# Nanobody substitutions against a bacterial acyltransferase

Target, a bacterial acyltransferase: MWRGLFINWLASSPLLVNPVRASLMRLYGIRTTTNGIRPGCYFAGRDVVIGADTFVNYRCFFDGSAPIRIGKKCGIGMEVLFCTSTHIMGSATERAGHVNPQPITVGDGCWIGARSVILPGVTIGDGCVIGAGAVVNKDCAPNGMYAGVPARRVKELPVED

Starting nanobody, numbered sequentially along the chain: QVQLVESGGGLVQAGGSLRLSCAASGSIGRILIAGWYRQAPGKQRELVAAILSDGSIYYADSVKGRFTISRDNAKNTVYLQMNSLKPGDTAVYYCNLRLLGYYPSERYWGQGTQVTVSS

Modelled complex:
């Protein structure tokens, strides 16, 4: 517990160059070959996989109470929240009932817009674009642009370039 | 190792029907996304239909109402029922699966099956 807090605090420093930051994240237990992780990101859990050549911008939050898997060649915008924590809805006296964490999977080649929220249990297919500020509460079929609150498919994207 | 085998393609008259099958062999984990793609000559490959891990289904507008995607988990097989076929549906159809694997999740492609719709 204390080692994880220390690494997240130290690795958040803007004084570190990206390869050093990535190395500290790997020592914490994050599985990745990318060095493209910007300052200020926080990893509450260790069960996070970030694919090759994926870039993670400033201040992203990786809940990690259930597995987070991000594919290769993704662009993750600043302040993206990967939320795996949830609860079974309880009574009127305590709505946050029994804990029920659910995993998140992001395919290859995705562009996740700044300040979007990826909710527990969501799978985002390959080649998707998630609009800035979107709340993704359902799975996203490949090669689509999804935007809004809640996020919906708003544009078809080409499968190959 | 997972291998995908597509079948069910062929030549059919406009207005006819075909059912494509994609059987997955090998030790497969959880299927996150199962999909059918197609590529007509001189065109880019496009996503036709997909079944997602939450059970939701996607169809391209060009096939909505005519095509139905389904899966049989006991047989590890994904189907595409194609009704009211048009000459514009002529293409090579590809099955694609994204599986929850060791690390990272992996995707697999079939070899493709030709569908030809004559006028």
């Amino acid at each position: 517990m204390w080692r994880g807090l220390f690494i997240n605090w130290l690795a958040s420093s803007p004084l570190l160059v990206n390869p050093v930051r990535a190395s500290l994240m790997r020592l914490y237990g994050i599985r990745t070959t990318t060095n493209g992780i910007r300052p200020g990101c926080y990893f509450a859990g260790r069960d996070v996989v970030i694919g090759a050549d994926t870039f993670v911008n400033y201040r992203c939050f990786f809940d990690g109470s259930a597995p987070i898997r991000i594919g290769k060649k993704c662009g993750i915008g600043m302040e993206v929240l990967f939320c795996t924590s949830t609860h079974i809805m309880g009574s009127a006296t305590e709505r946050a009932g029994h804990v029920n964490p659910q995993p998140i999977t992001v395919g290859d080649g995705c562009w996740i817009g700044a300040r979007s929220v990826i909710l527990p249990g969501v799978t985002i297919g390959d080649g998707c674009v998630i609009g800035a500020g979107a709340v993704v509460n359902k799975d996203c079929a490949p090669n689509g642009m999804y935007a809004g609150v809640p996020a919906r498919r708003v544009k078809e994207l080409p499968v190959e370039d | 190792q997972v291998q995908l085998v597509e079948s069910g393609g062929g030549l059919v008259q406009a207005g006819g029907s075909l059912r494509l099958s994609c059987a997955a062999s090998g030790s497969i984990g959880r299927i996150l996304i199962a999909g059918w793609y197609r590529q007509a000559p001189g065109k880019q490959r496009e996503l036709v239909a997909a079944i997602l891990s939450d059970g939701s289904i996607y169809y391209a507008d060009s096939v909505k109402g005519r095509f139905t995607i389904s899966r049989d988990n006991a047989k590890n097989t994904v189907y595409l029922q194609m009704n009211s076929l048009k000459p514009g549906d002529t293409a090579v159809y590809y099955c694609n699966l994204r599986l929850l694997g060791y690390y990272p999740s992996e995707r697999y492609w079939g070899q493709g099956t030709q569908v030809t719709v004559s006028s």

All structures and binding effects described here come from computation, and none has been measured.

## L52M

Binder L52, in CDR2, rests against target D139 and A141. Methionine here ranks far lower than the starting design, which remains the template. The nanobody adopts a different pose, with M52 against target P67 and P103, so the loss may reflect the rearrangement more than the local fit.

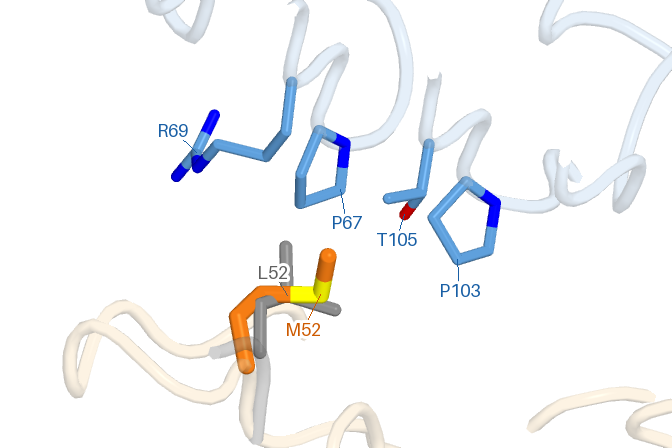
L52M near target P67, R69, P103 and T105, with the old binder overlaid on the new pose (old side chain gray, new orange, target residues blue). The close-ups each come from a single predicted structure, whose polar contacts are dashed; the discussion ignores those that don't recur across predictions.

## D54A

In CDR2, D54 packs against target D139 and forms backbone-mediated hydrogen bonds with it, despite their like charges. Alanine is computed to be unfavorable. A54 only grazes D139, and binder S53 loses its hydrogen bonds to that residue, although binder L52 gains contact with target T123. The lost network probably outweighs any relief from repulsion.

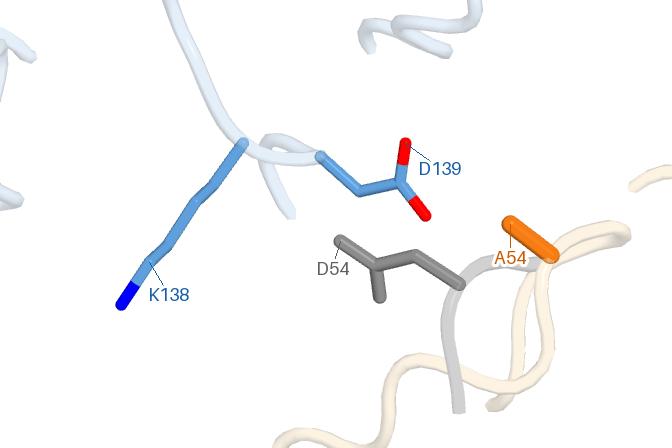
D54A beside target K138 and D139.

## Y102F

Y102 in CDR3 makes only glancing contact with target R31. Phenylalanine leaves the ranking about the same, and the template keeps tyrosine. F102 brushes target R31, V49 and R69, suggesting a peripheral position where the hydroxyl contributes little.

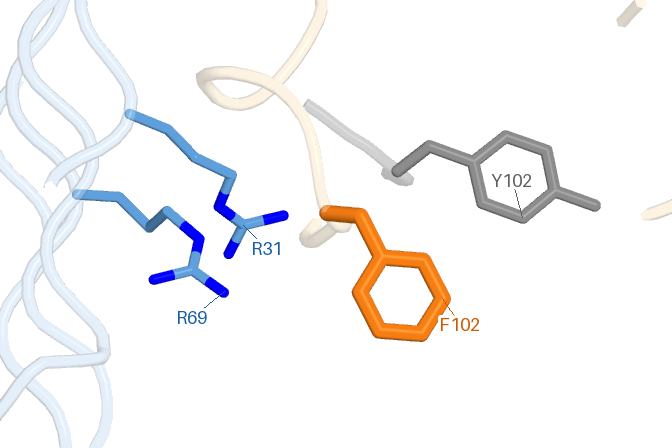
Y102F with target R31 and R69.

## Y103M

The adjacent CDR3 residue, Y103, lies against target R31. With methionine, predicted affinity decreases sharply. The variant cannot be placed reliably on the target. An aromatic ring may offer the arginine a flat surface that a flexible chain cannot replace.

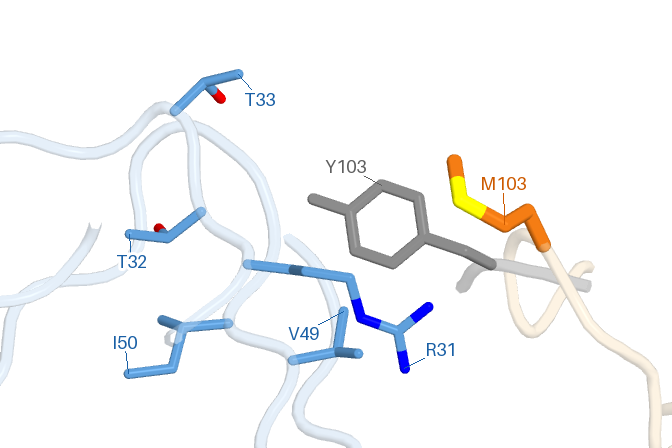
Y103M overlaid on the earlier pose, near target R31, T32, T33, V49 and I50.

## S53N

S53 in CDR2 hydrogen-bonds to target T123 and D139, and its backbone also bonds to D139. Asparagine is predicted to destabilize the complex. The pose changes, leaving N53 without a consistent partner. Its branched amide may fit the local geometry poorly.

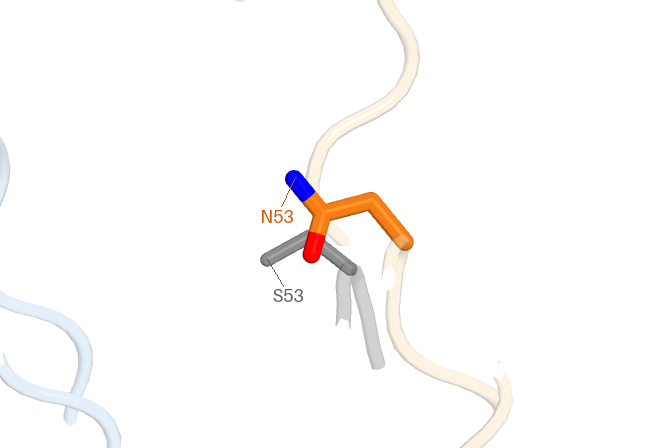
S53N with the old binder overlaid on the new pose and no target residue near enough to draw.

## R98K

R98 in CDR3 forms salt bridges with target D108 and D126. The lysine variant ranks about level with the template and is not retained. It docks differently: K98 pairs with target D139, packs against D139 and T123, and hydrogen-bonds to T123 and the G121 backbone. The tie therefore does not show that lysine reproduces arginine's role.

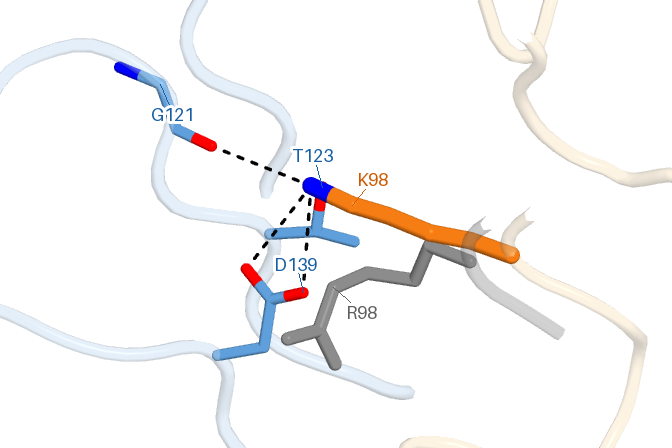
R98K near target G121, T123 and D139, with the old binder overlaid on the new pose.

## R98M

Methionine removes the charge with which binder R98 engages target D108 and D126. The substitution is computed to be favorable and enters the template. M98 lightly touches target T105 and G107, while binder R107 loses packing against D126 but now forms salt bridges with both aspartates. The charge at 98 may be redundant beside R107, though the contacts alone do not explain the gain.

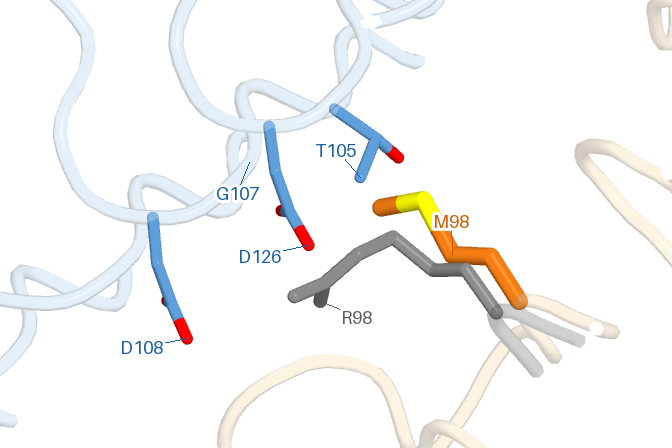
R98M among target T105, G107, D108 and D126.

## R107N

In the R98M template, CDR3 residue R107 pairs with target D108 and D126. Predicted affinity decreases with asparagine. N107 makes only a hydrogen bond to D126, and binder L52 gains contact with target C140. A short, neutral amide seems less suited to this acidic patch than a long cation.

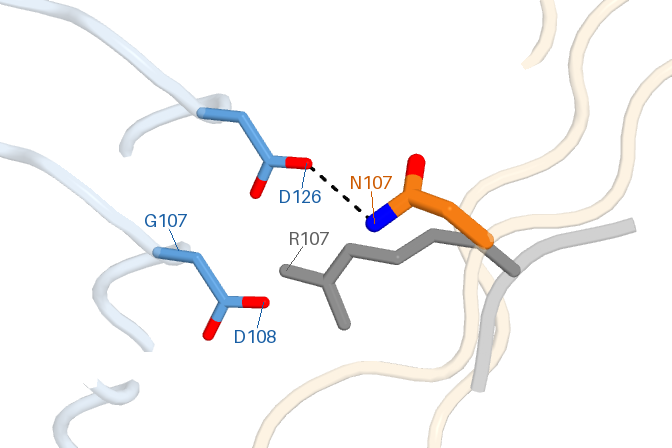
R107N with target G107, D108 and D126.

## S53M

Methionine replaces the binder S53 side chain that hydrogen-bonds to target T123 and D139. The computed effect is roughly neutral, so serine stays. M53 preserves the backbone hydrogen bond to D139. Since asparagine loses that bond and ranks lower, backbone placement may matter more here than the hydroxyl or a small size.

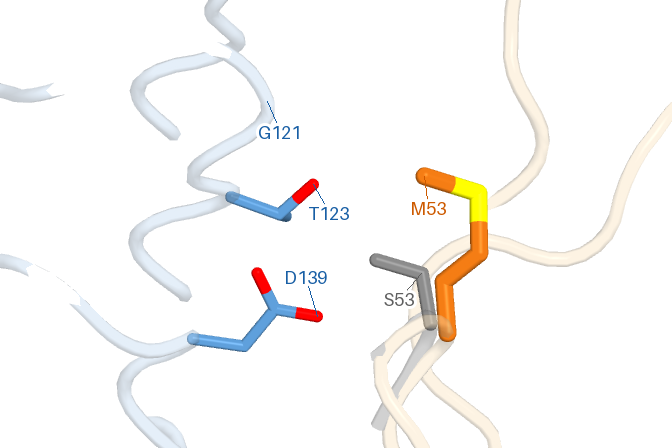
S53M beside target G121, T123 and D139.

## L52F

Binder L52 still sits against target D139 and A141. Phenylalanine is predicted to destabilize the complex severely. No dependable binding geometry emerges; one possibility is that this site cannot accommodate a broad, rigid ring.

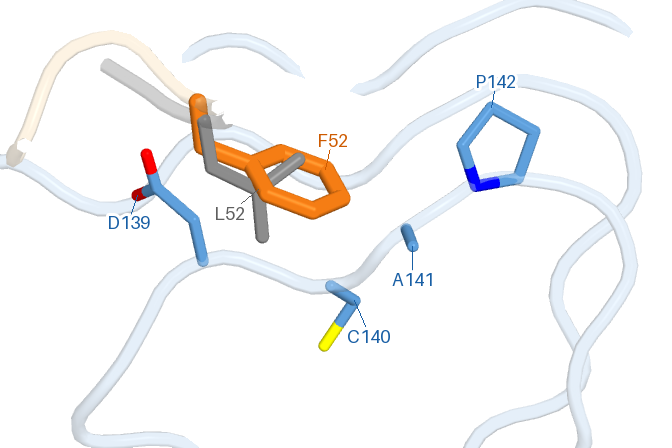
L52F overlaid on the earlier pose, near target D139, C140, A141 and P142.

## L52M with R98M present

Methionine again replaces the binder leucine that contacts target D139 and A141. The variant ranks higher, making L52M/R98M the template. M52 keeps leucine's partners, while binder S53 loses its hydrogen bond to target T123. A flexible, unbranched chain may fit well provided the pose holds. The same substitution is strongly unfavorable with R98 present, so its predicted benefit depends on the background.

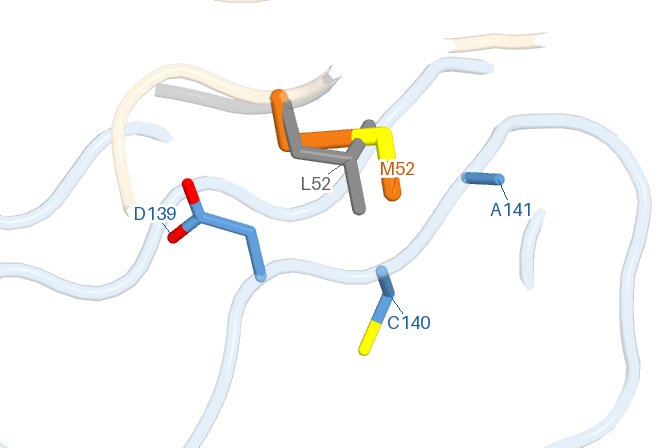
L52M beside target D139, C140 and A141.

## L100F

L100 in CDR3 just reaches target T105. Predicted affinity is essentially unchanged with phenylalanine, and leucine is kept. The ring packs against target P67 and P103, but this added contact apparently brings no net benefit.

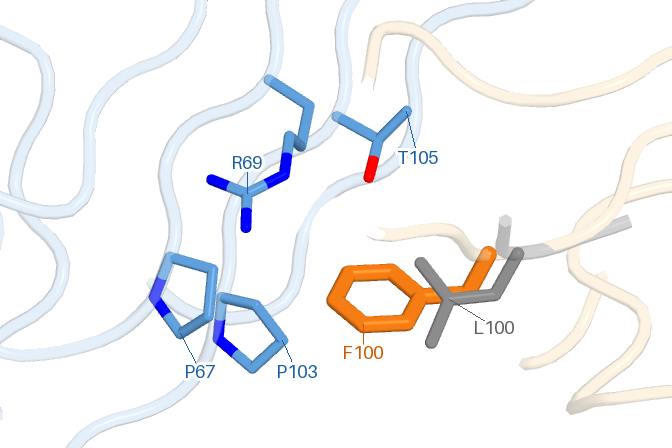
L100F near target P67, R69, P103 and T105.

## P104N

In the current template, CDR3 residue P104 rests on target R69. Asparagine is predicted to stabilize the complex, and the template becomes L52M/R98M/P104N. N104 packs against target V49 and R69 and hydrogen-bonds to the I70 backbone. The backbone of binder Y103 also gains a hydrogen bond to R69. Removing proline's constraint may let the loop settle against this target strand.

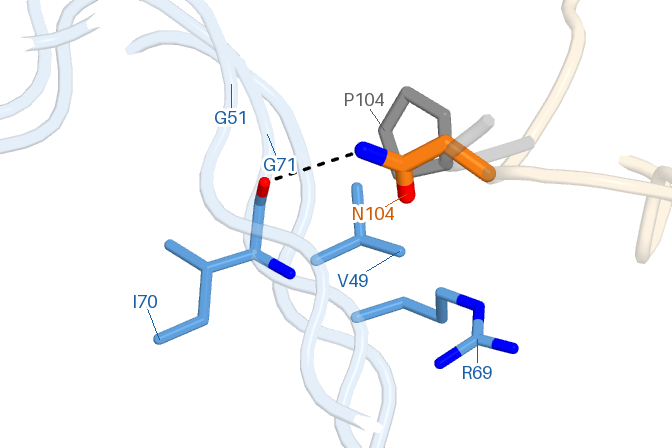
P104N with target V49, G51, R69, I70 and G71.

## N104Y

Binder N104 contacts target V49, R69 and the I70 backbone. Tyrosine ranks about equally and is not carried forward. Y104 retains only the V49 contact, the backbone hydrogen bond to R69 shifts from binder Y103 to Y102, and binder M98 loses the packing it has by now acquired against target T123. The tie suggests that replacing proline matters more than the particular bond to I70.

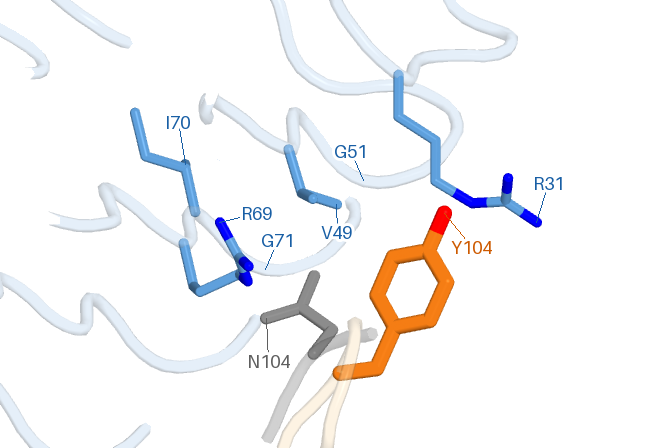
N104Y near target R31, V49, R69 and I70.

## R107N with L52M/R98M/P104N present

Binder R107 now packs against target D126 as well as forming salt bridges with it and D108. Asparagine is again computed to be unfavorable. N107 is left with a hydrogen bond to D126; elsewhere, binder N104 loses packing against target R69 and binder R45 gains it against target V159. A loss in both backgrounds supports a role for the salt bridges.

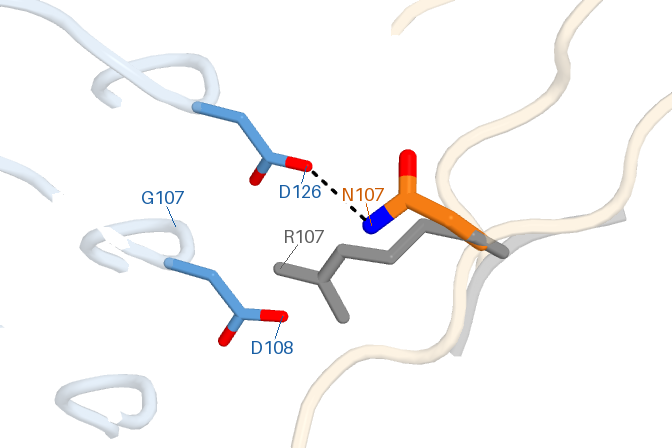
R107N beside target G107, D108 and D126.

## D54Y

Binder D54 still engages target D139 through packing and backbone-mediated hydrogen bonds. The tyrosine variant ranks far lower. Y54 bonds to target Q102 instead, binder S53 loses its hydrogen bonds to D139, and binder L32 loses contact with target T123. Both small and bulky replacements disrupt the S53 bonds, suggesting that aspartate helps hold this CDR2 turn in place.

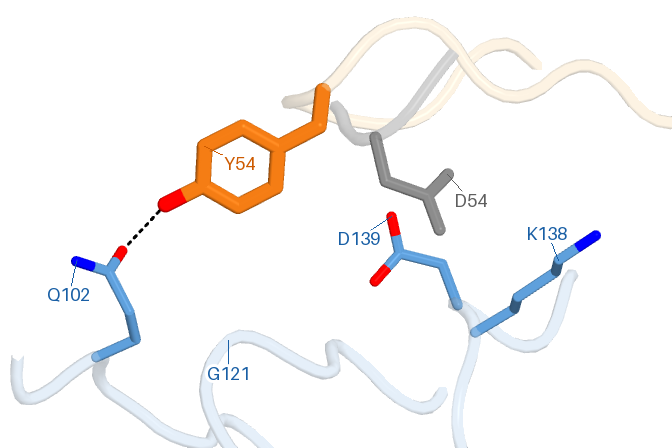
D54Y with target Q102, G121, K138 and D139.

## L52M/R98M/P104N

The best design carries L52M/R98M/P104N. It ranks far higher than the starting nanobody, and its interface is predicted with confidence.

Final sequence: QVQLVESGGGLVQAGGSLRLSCAASGSIGRILIAGWYRQAPGKQRELVAAIMSDGSIYYADSVKGRFTISRDNAKNTVYLQMNSLKPGDTAVYYCNLMLLGYYNSERYWGQGTQVTVSS

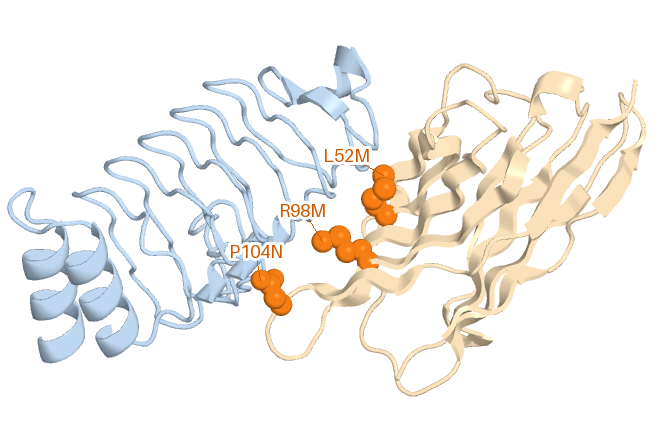
The whole final complex, with the target pale blue, the binder pale orange and the L52M/R98M/P104N side chains as orange spheres.

## What the predictions favor

Around target D139, the predictions favor a CDR2 that keeps its backbone hydrogen bonds. Aspartate suits binder position 54 despite the like charge, serine or methionine works at 53, and methionine is preferred at 52 once M98 is present.

In CDR3, they favor arginine at 107 facing target D108 and D126, neutral methionine at 98, and tyrosine at 103 against target R31. Asparagine or tyrosine at 104 accompanies backbone bonding to target R69. Phenylalanine at 100 or 102 makes little difference.

Other modelled contacts are untested by substitution. CDR1 residues L32 and I33 cover target T105, T123 and P142, and binder Y58 lies against target A141, R153 and E156. Framework Y37, L47 and R45 meet target V159, P142 and E160, respectively.

The predictions argue against phenylalanine at binder position 52, asparagine at 53 or 107, alanine or tyrosine at 54, methionine at 103, proline at 104, and L52M while R98 remains.